# Side-chain replacements in a nanobody against a fungal RRM domain

The target, an RRM domain-containing protein from Agaricomycotina: MSFTQPNATLYVHNLNDKVKKEELRTQLYALFTTYGRVVDIVAMKGPRMRGQAFLVFADLAGATAALRACEGIVFYDKPMVRRRLMEFR

The starting nanobody: QVQLQESGGGLVQAGGSLRLSCAASGHNFIIFSVGWFRQAPGKEREFVGAINLIVGKTSYADSVKDRFTISRDNAKNTVYLEMNNLKPEDTAVYYCAAEVVDPDDESDDVQIVYWGQGTQVTVSS

Numbering is sequential along each chain, not an antibody scheme. The site combines the target's strand residues, including Y11, V42 and F54, with F3 near the N-terminus and the stretch from R82 to R89. The nanobody meets it with all three CDRs and part of its framework.

All structures and binding changes here are computed, not measured in the lab. Each variant is built on and compared with the baseline, the leading design at that point.

## Variant 1

Replacing A with N at position 97, D with N at 105 and S with D at 107 gives a far poorer predicted binder. In the baseline's CDR3, A97 lies against target F88, the D105 backbone hydrogen-bonds to target H13, and S107 grazes target R83. The variant has no reliable placement, so the cause is unresolved.

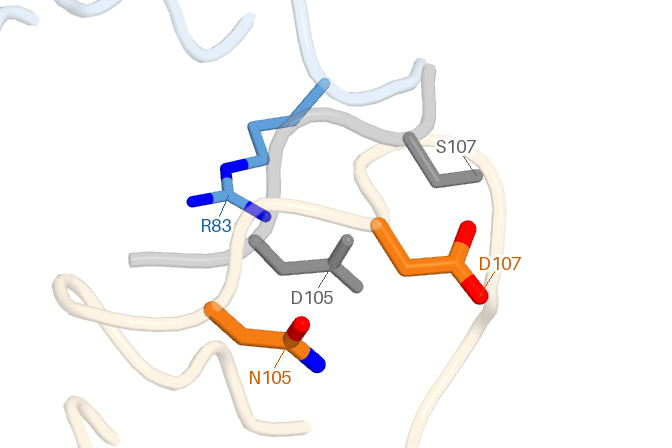
D to N at 105 and S to D at 107 near target R83, with old side chains gray, new ones orange and target residues blue. Each close-up shows one of several predicted models, with close polar atoms joined by dashes; some don't hold up in repeat predictions, and the text doesn't count them.

## Variant 2

With S to D at position 33 and E to M at 99, the modelled interface deteriorates sharply. Both original residues touch target F88. Burying an aspartate beside that ring could be costly, but the complex is too uncertain to show it.

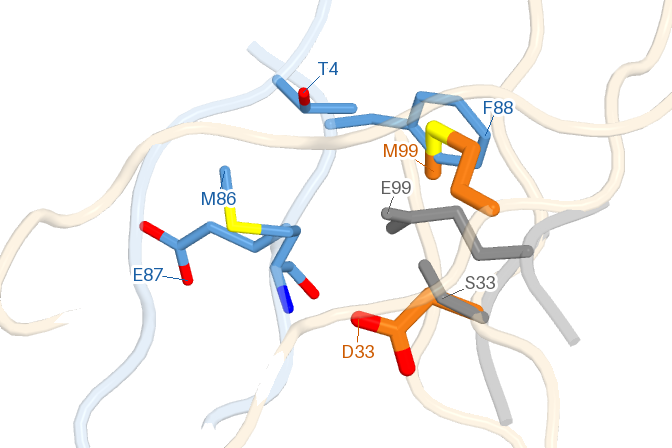
S to D at 33 and E to M at 99, overlaid on the earlier pose with target T4 and M86 to F88.

## Variant 3

S to T at position 33 plus S to G at 107 underperforms in silico. T33 still meets target F88, while G107 gives up a faint contact with target R83. Crowding from threonine's methyl or extra flexibility from glycine might be responsible.

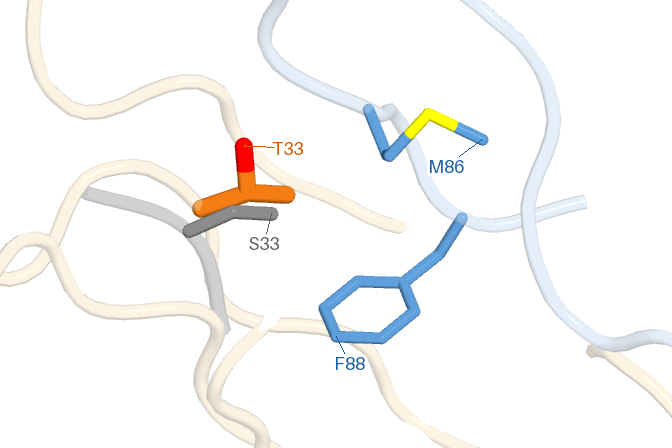
S to T at 33, with target M86 and F88.

## Variant 4

Here I becomes V at position 30, G becomes L at 35 and D becomes T at 105, and predicted binding falls steeply. No dependable complex emerges. I30 originally rests on target M49, and G35 sits close to target F88, where leucine may not fit.

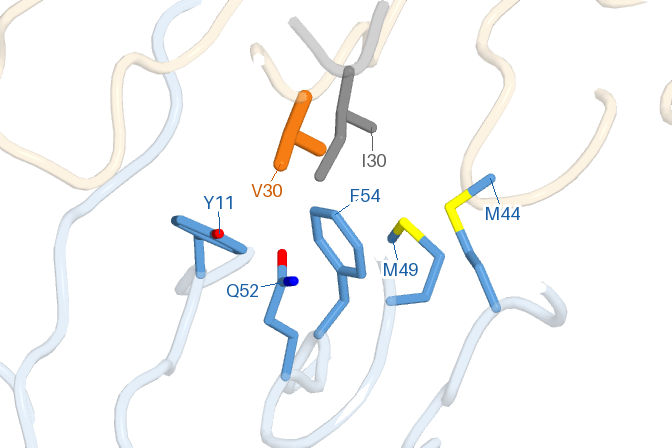
I to V at 30, with target Y11, M44, M49, Q52 and F54.

## Variant 5

Combining I to Y at position 30 with E to D at 99 makes a poorer predicted binder. Y30 extends from target M49 to M44 and F54, but the shorter D99 loses target M86 and E87, keeping only F88. Binder Q111 also loses its hydrogen bond to target T4. Reach at 99 may matter more than extra coverage at 30.

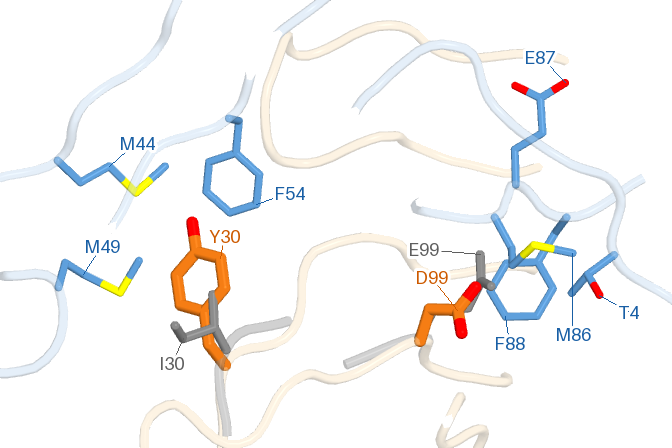
I to Y at 30 and E to D at 99, with target M44, M49, F54 and M86 to F88.

## Variant 6

The modelled interface deteriorates with E to R at position 99 and V to P at 110. R99 adds hydrogen bonds to target T4 and the backbone of F3 and E87. Proline, lacking an amide hydrogen, drops the backbone bond from 110 to target R83. Neighbouring residues form new backbone bonds, but the salt bridge from binder D108 to target R82 disappears. New hydrogen bonds do not guarantee a net gain.

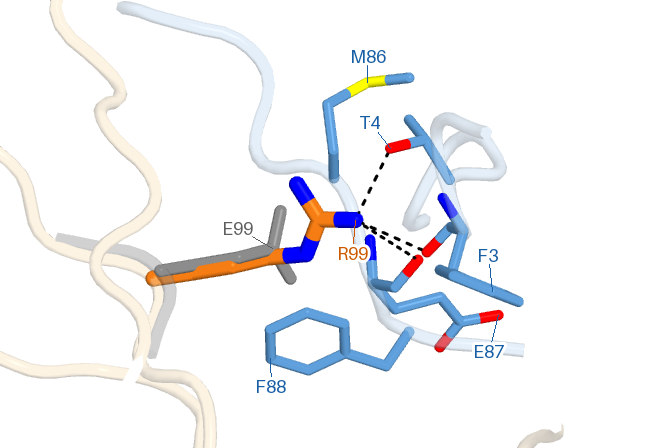
E to R at 99, with target F3, T4 and M86 to F88.

## Variant 7

I to S at position 54, A to F at 97 and D to Y at 108 together underperform badly in silico. The replacements remove an isoleucine seated on target V42, M44 and F54, add bulk beside target F88, and delete the charge paired with target R82. Any could hurt, and no trustworthy pose is available to separate them.

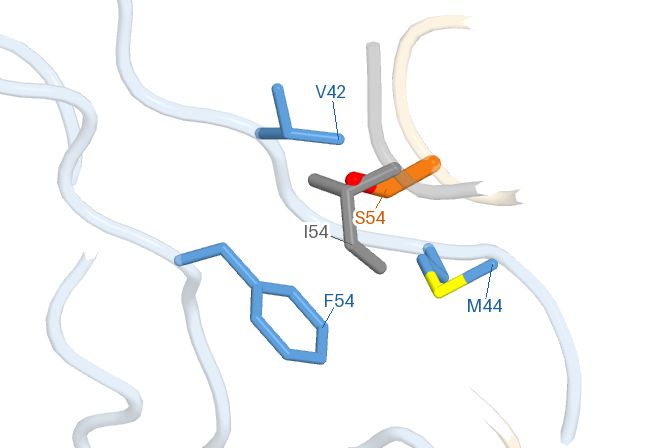
I to S at 54, overlaid on the earlier pose with target V42, M44 and F54.

## Variant 8

E to M at position 106 leaves predicted binding essentially unchanged. Glutamate only brushes target H13 and V81, whereas methionine lies against N14 and V81. The added contact brings no clear benefit and is not kept.

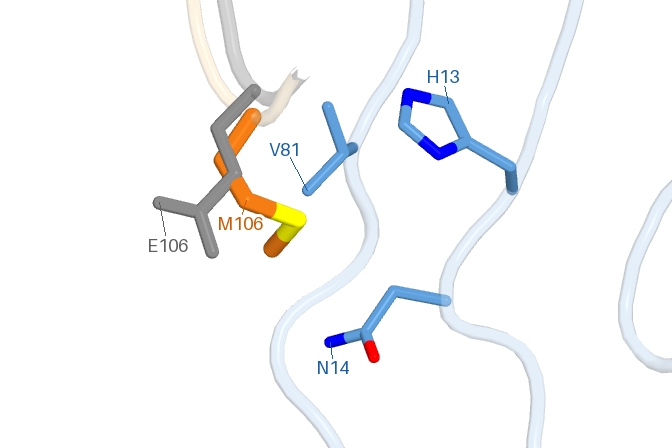
E to M at 106, with target H13, N14 and V81.

## Variant 9

Changing N to R at position 52 yields a poorer predicted binder. This CDR2 residue goes from skimming target N7 to forming a salt bridge with target E87, while binder D108 loses its bridge to target R82. The exchange of ion pairs is apparently unfavorable.

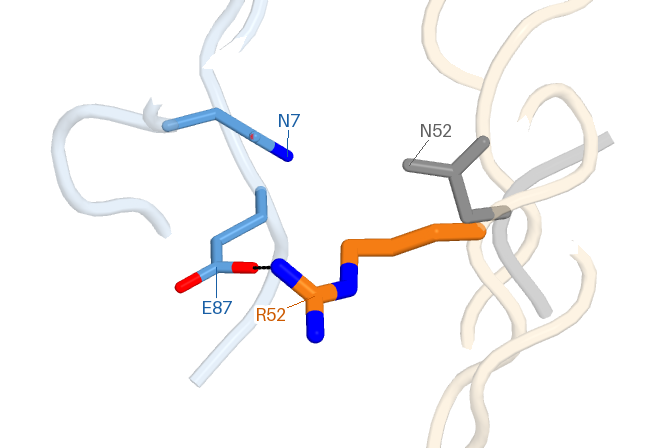
N to R at 52, with target N7 and E87.

## Variant 10

S to Q at position 107 underperforms in silico. A glancing contact with target R83 becomes an equally faint one with V81, which does not explain the decline.

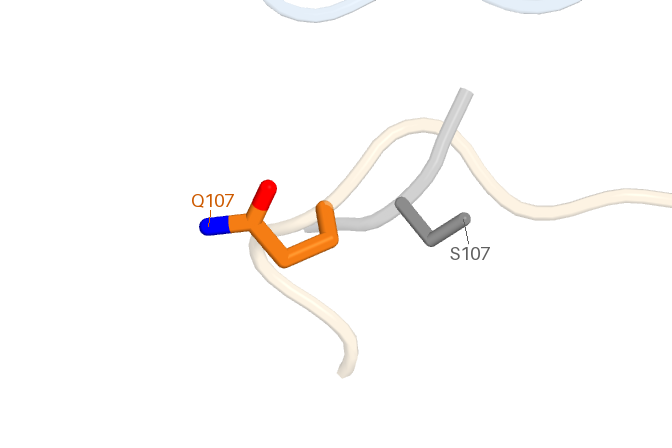
S to Q at 107, with no target residue close enough to draw.

## Variant 11

With F to Y at position 32, the modelled interface improves. The CDR1 ring stays against target L85, and its new hydroxyl hydrogen-bonds to the backbone of target M86. Binder E99 also gains a bond to the target F88 backbone, though binder S33 loses contact with that residue. Adding a polar anchor while keeping the ring probably explains the gain. This becomes the baseline.

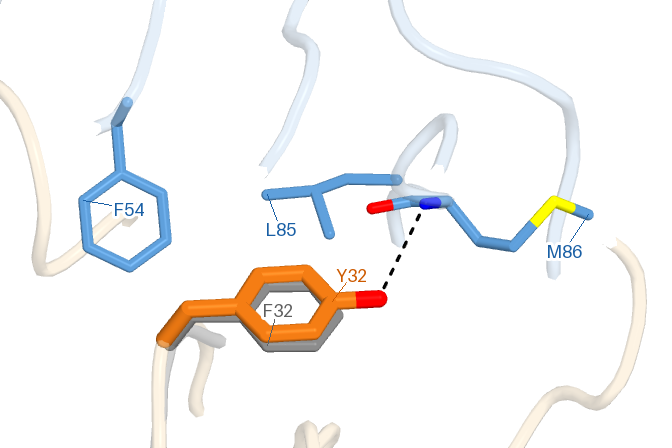
F to Y at 32, with target F54, L85 and M86.

## Variant 12

Replacing E with W at position 99 produces a poorer predicted binder. Tryptophan covers target T4 and M86 to F88 but loses the bond to the F88 backbone. Binder D104 gains a salt bridge to target R48, while binder P103, Q111 and W115 lose contacts with target H13, T4 and F3, respectively. The large ring may displace its neighbours.

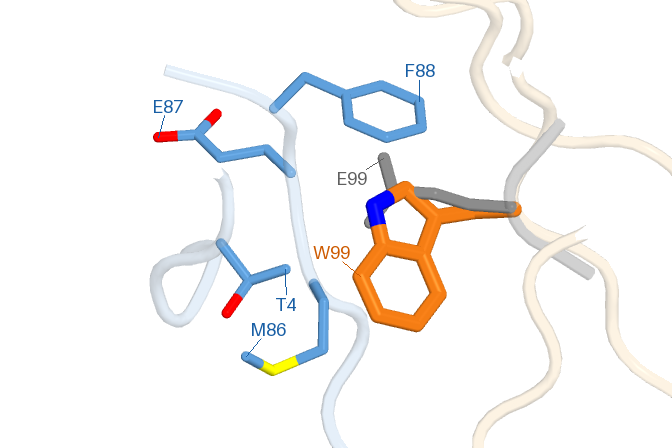
E to W at 99, with target T4 and M86 to F88.

## Variant 13

Y to L at position 32, V to I at 55 and E to L at 106 jointly underperform in silico. L32 touches target F54 and L85 but cannot hydrogen-bond to M86, a plausible cause. Position 55 remains marginal to target V56, and 106 moves from target V81 to H13 and N14.

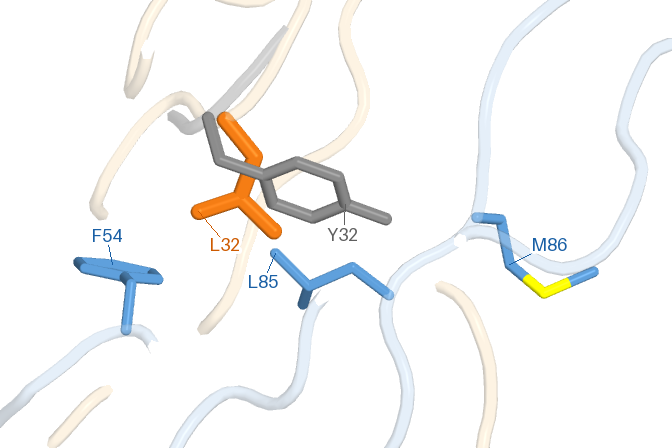
Y to L at 32, with target F54, L85 and M86.

## Variant 14

Predicted binding holds about level with I to L at position 30. Leucine keeps target M49 and trades Y11 for M44 and F54. Either aliphatic shape seems to suit this patch, and the baseline retains isoleucine.

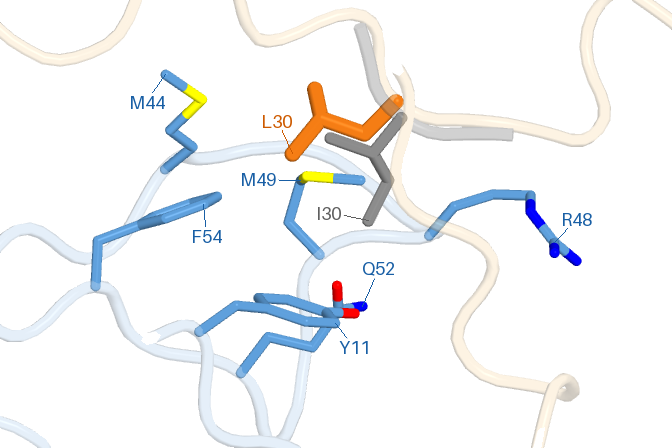
I to L at 30, with target Y11, M44, M49 and F54.

## Variant 15

A to Y at position 98 with E to L at 99 outperforms the baseline in silico, and both are carried forward. Position 98 only grazes target F88 either way. L99 gives up the bond to the F88 backbone but lies against target T4, M86, E87 and F88. A medium-sized nonpolar chain plausibly suits the methionine and aromatic ring, and removes a negative charge beside E87, though leucine is not tested alone.

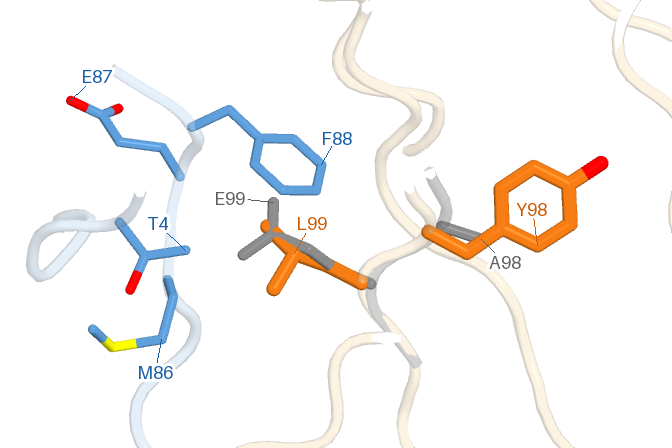
A to Y at 98 and E to L at 99, with target T4 and M86 to F88.

## Variant 16

After Y to P at position 98, P to A at 103 and V to N at 113, the modelled interface deteriorates greatly. The nanobody shifts position. N113 leaves target F88, A103 has no consistent partner, and binder R45, A97 and L99 lose target F3, F88 and T4, respectively. Moving a proline may reshape CDR3, while asparagine replaces a hydrophobic contact.

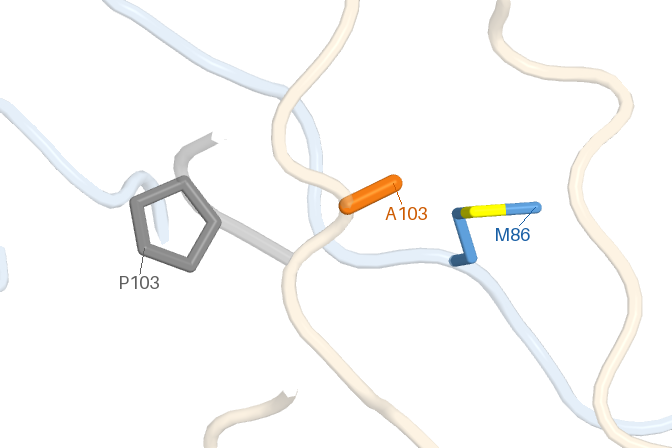
P to A at 103 near target M86, with the old binder overlaid on the new pose.

## Variant 17

L to P at position 99 makes a much poorer predicted binder. Proline retains target F88 but loses T4, M86 and E87, and a new backbone bond from binder D105 to target R83 does not compensate. Short reach and a constrained backbone are likely reasons.

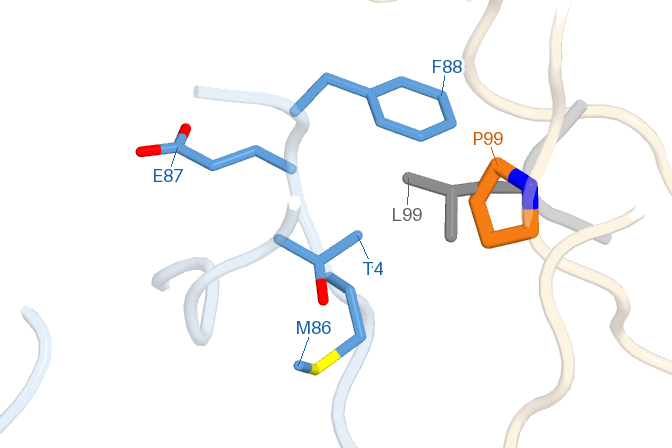
L to P at 99, with target T4 and M86 to F88.

## Variant 18

The modelled interface improves with F to I at position 29, Y to A at 98 and Q to E at 111, making this the baseline. I29 just reaches target R48, and A98 still only brushes target F88. E111 stays against target M86 but loses the hydrogen bond to T4. Binder V100 gains a backbone bond to target R83, and binder P103 settles against target Q52. CDR3 may be better seated, but no single replacement can be credited.

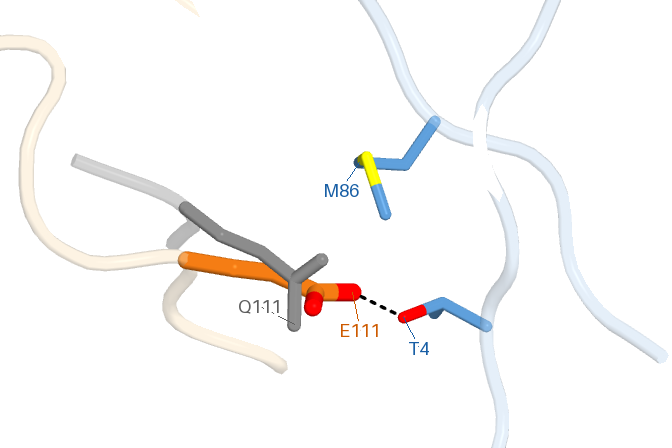
Q to E at 111, with target T4 and M86.

## Variant 19

N to E at position 28, I to Y at 54 and A to W at 97 underperform heavily in silico. E28 loses a faint contact with target R48. Y54 leaves target V42 and M44 to hydrogen-bond with N7 and T9, and W97 spans target F3 and F88. Binder V100, P103 and V113 lose contacts with target R83, Q52 and F88, respectively, suggesting that the added bulk unseats CDR3.

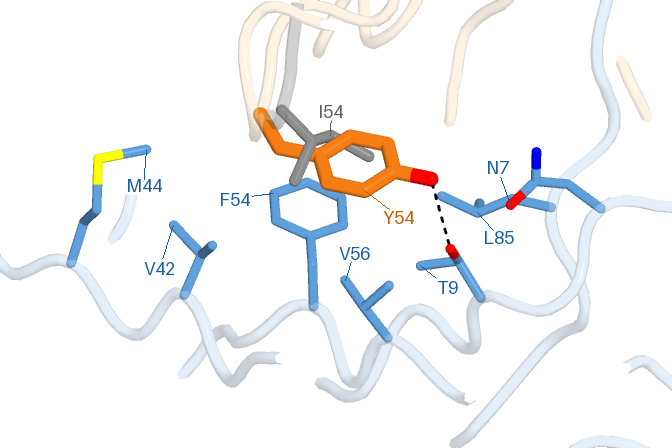
I to Y at 54, with target N7, T9, V42, M44 and F54.

## What the predictions favor

Variant 18 is the best overall, a far better predicted binder than the start, with a confidently modelled interface. It carries F to I at 29, F to Y at 32, E to L at 99 and Q to E at 111.

Its sequence: QVQLQESGGGLVQAGGSLRLSCAASGHNIIIYSVGWFRQAPGKEREFVGAINLIVGKTSYADSVKDRFTISRDNAKNTVYLEMNNLKPEDTAVYYCAALVVDPDDESDDVEIVYWGQGTQVTVSS

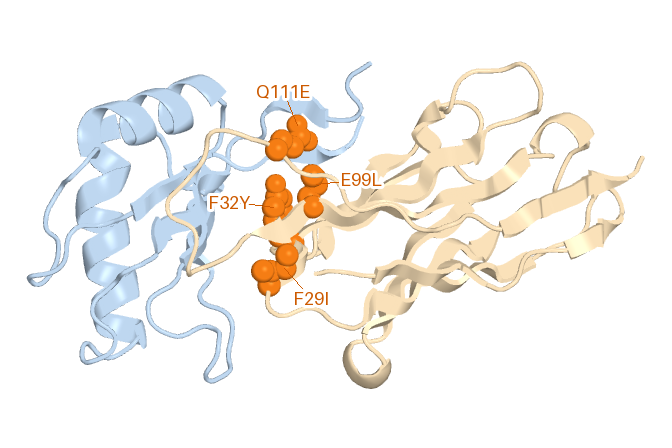
The final complex, with the target pale blue, the binder pale orange and changed side chains as orange spheres.

The predictions favor a largely hydrophobic enclosure for target F88, built from binder F37, F47, A50, A97, L99 and V113, with F37, R45 and W115 meeting target F3. Position 32 does best with tyrosine, which touches target L85 and bonds to the M86 backbone. Position 99 does best with leucine, spanning target T4 and M86 to F88. Aliphatic side chains suit 30 and 54, against target M49 and the V42, M44 and F54 patch, while the CDR3 backbone bonds to target R83 and H13.

They disfavor proline or tryptophan at 99, arginine at 52 and glutamine at 107. Keeping 33, 35 and 97 small and 113 nonpolar also looks prudent, although that evidence comes only from combined replacements.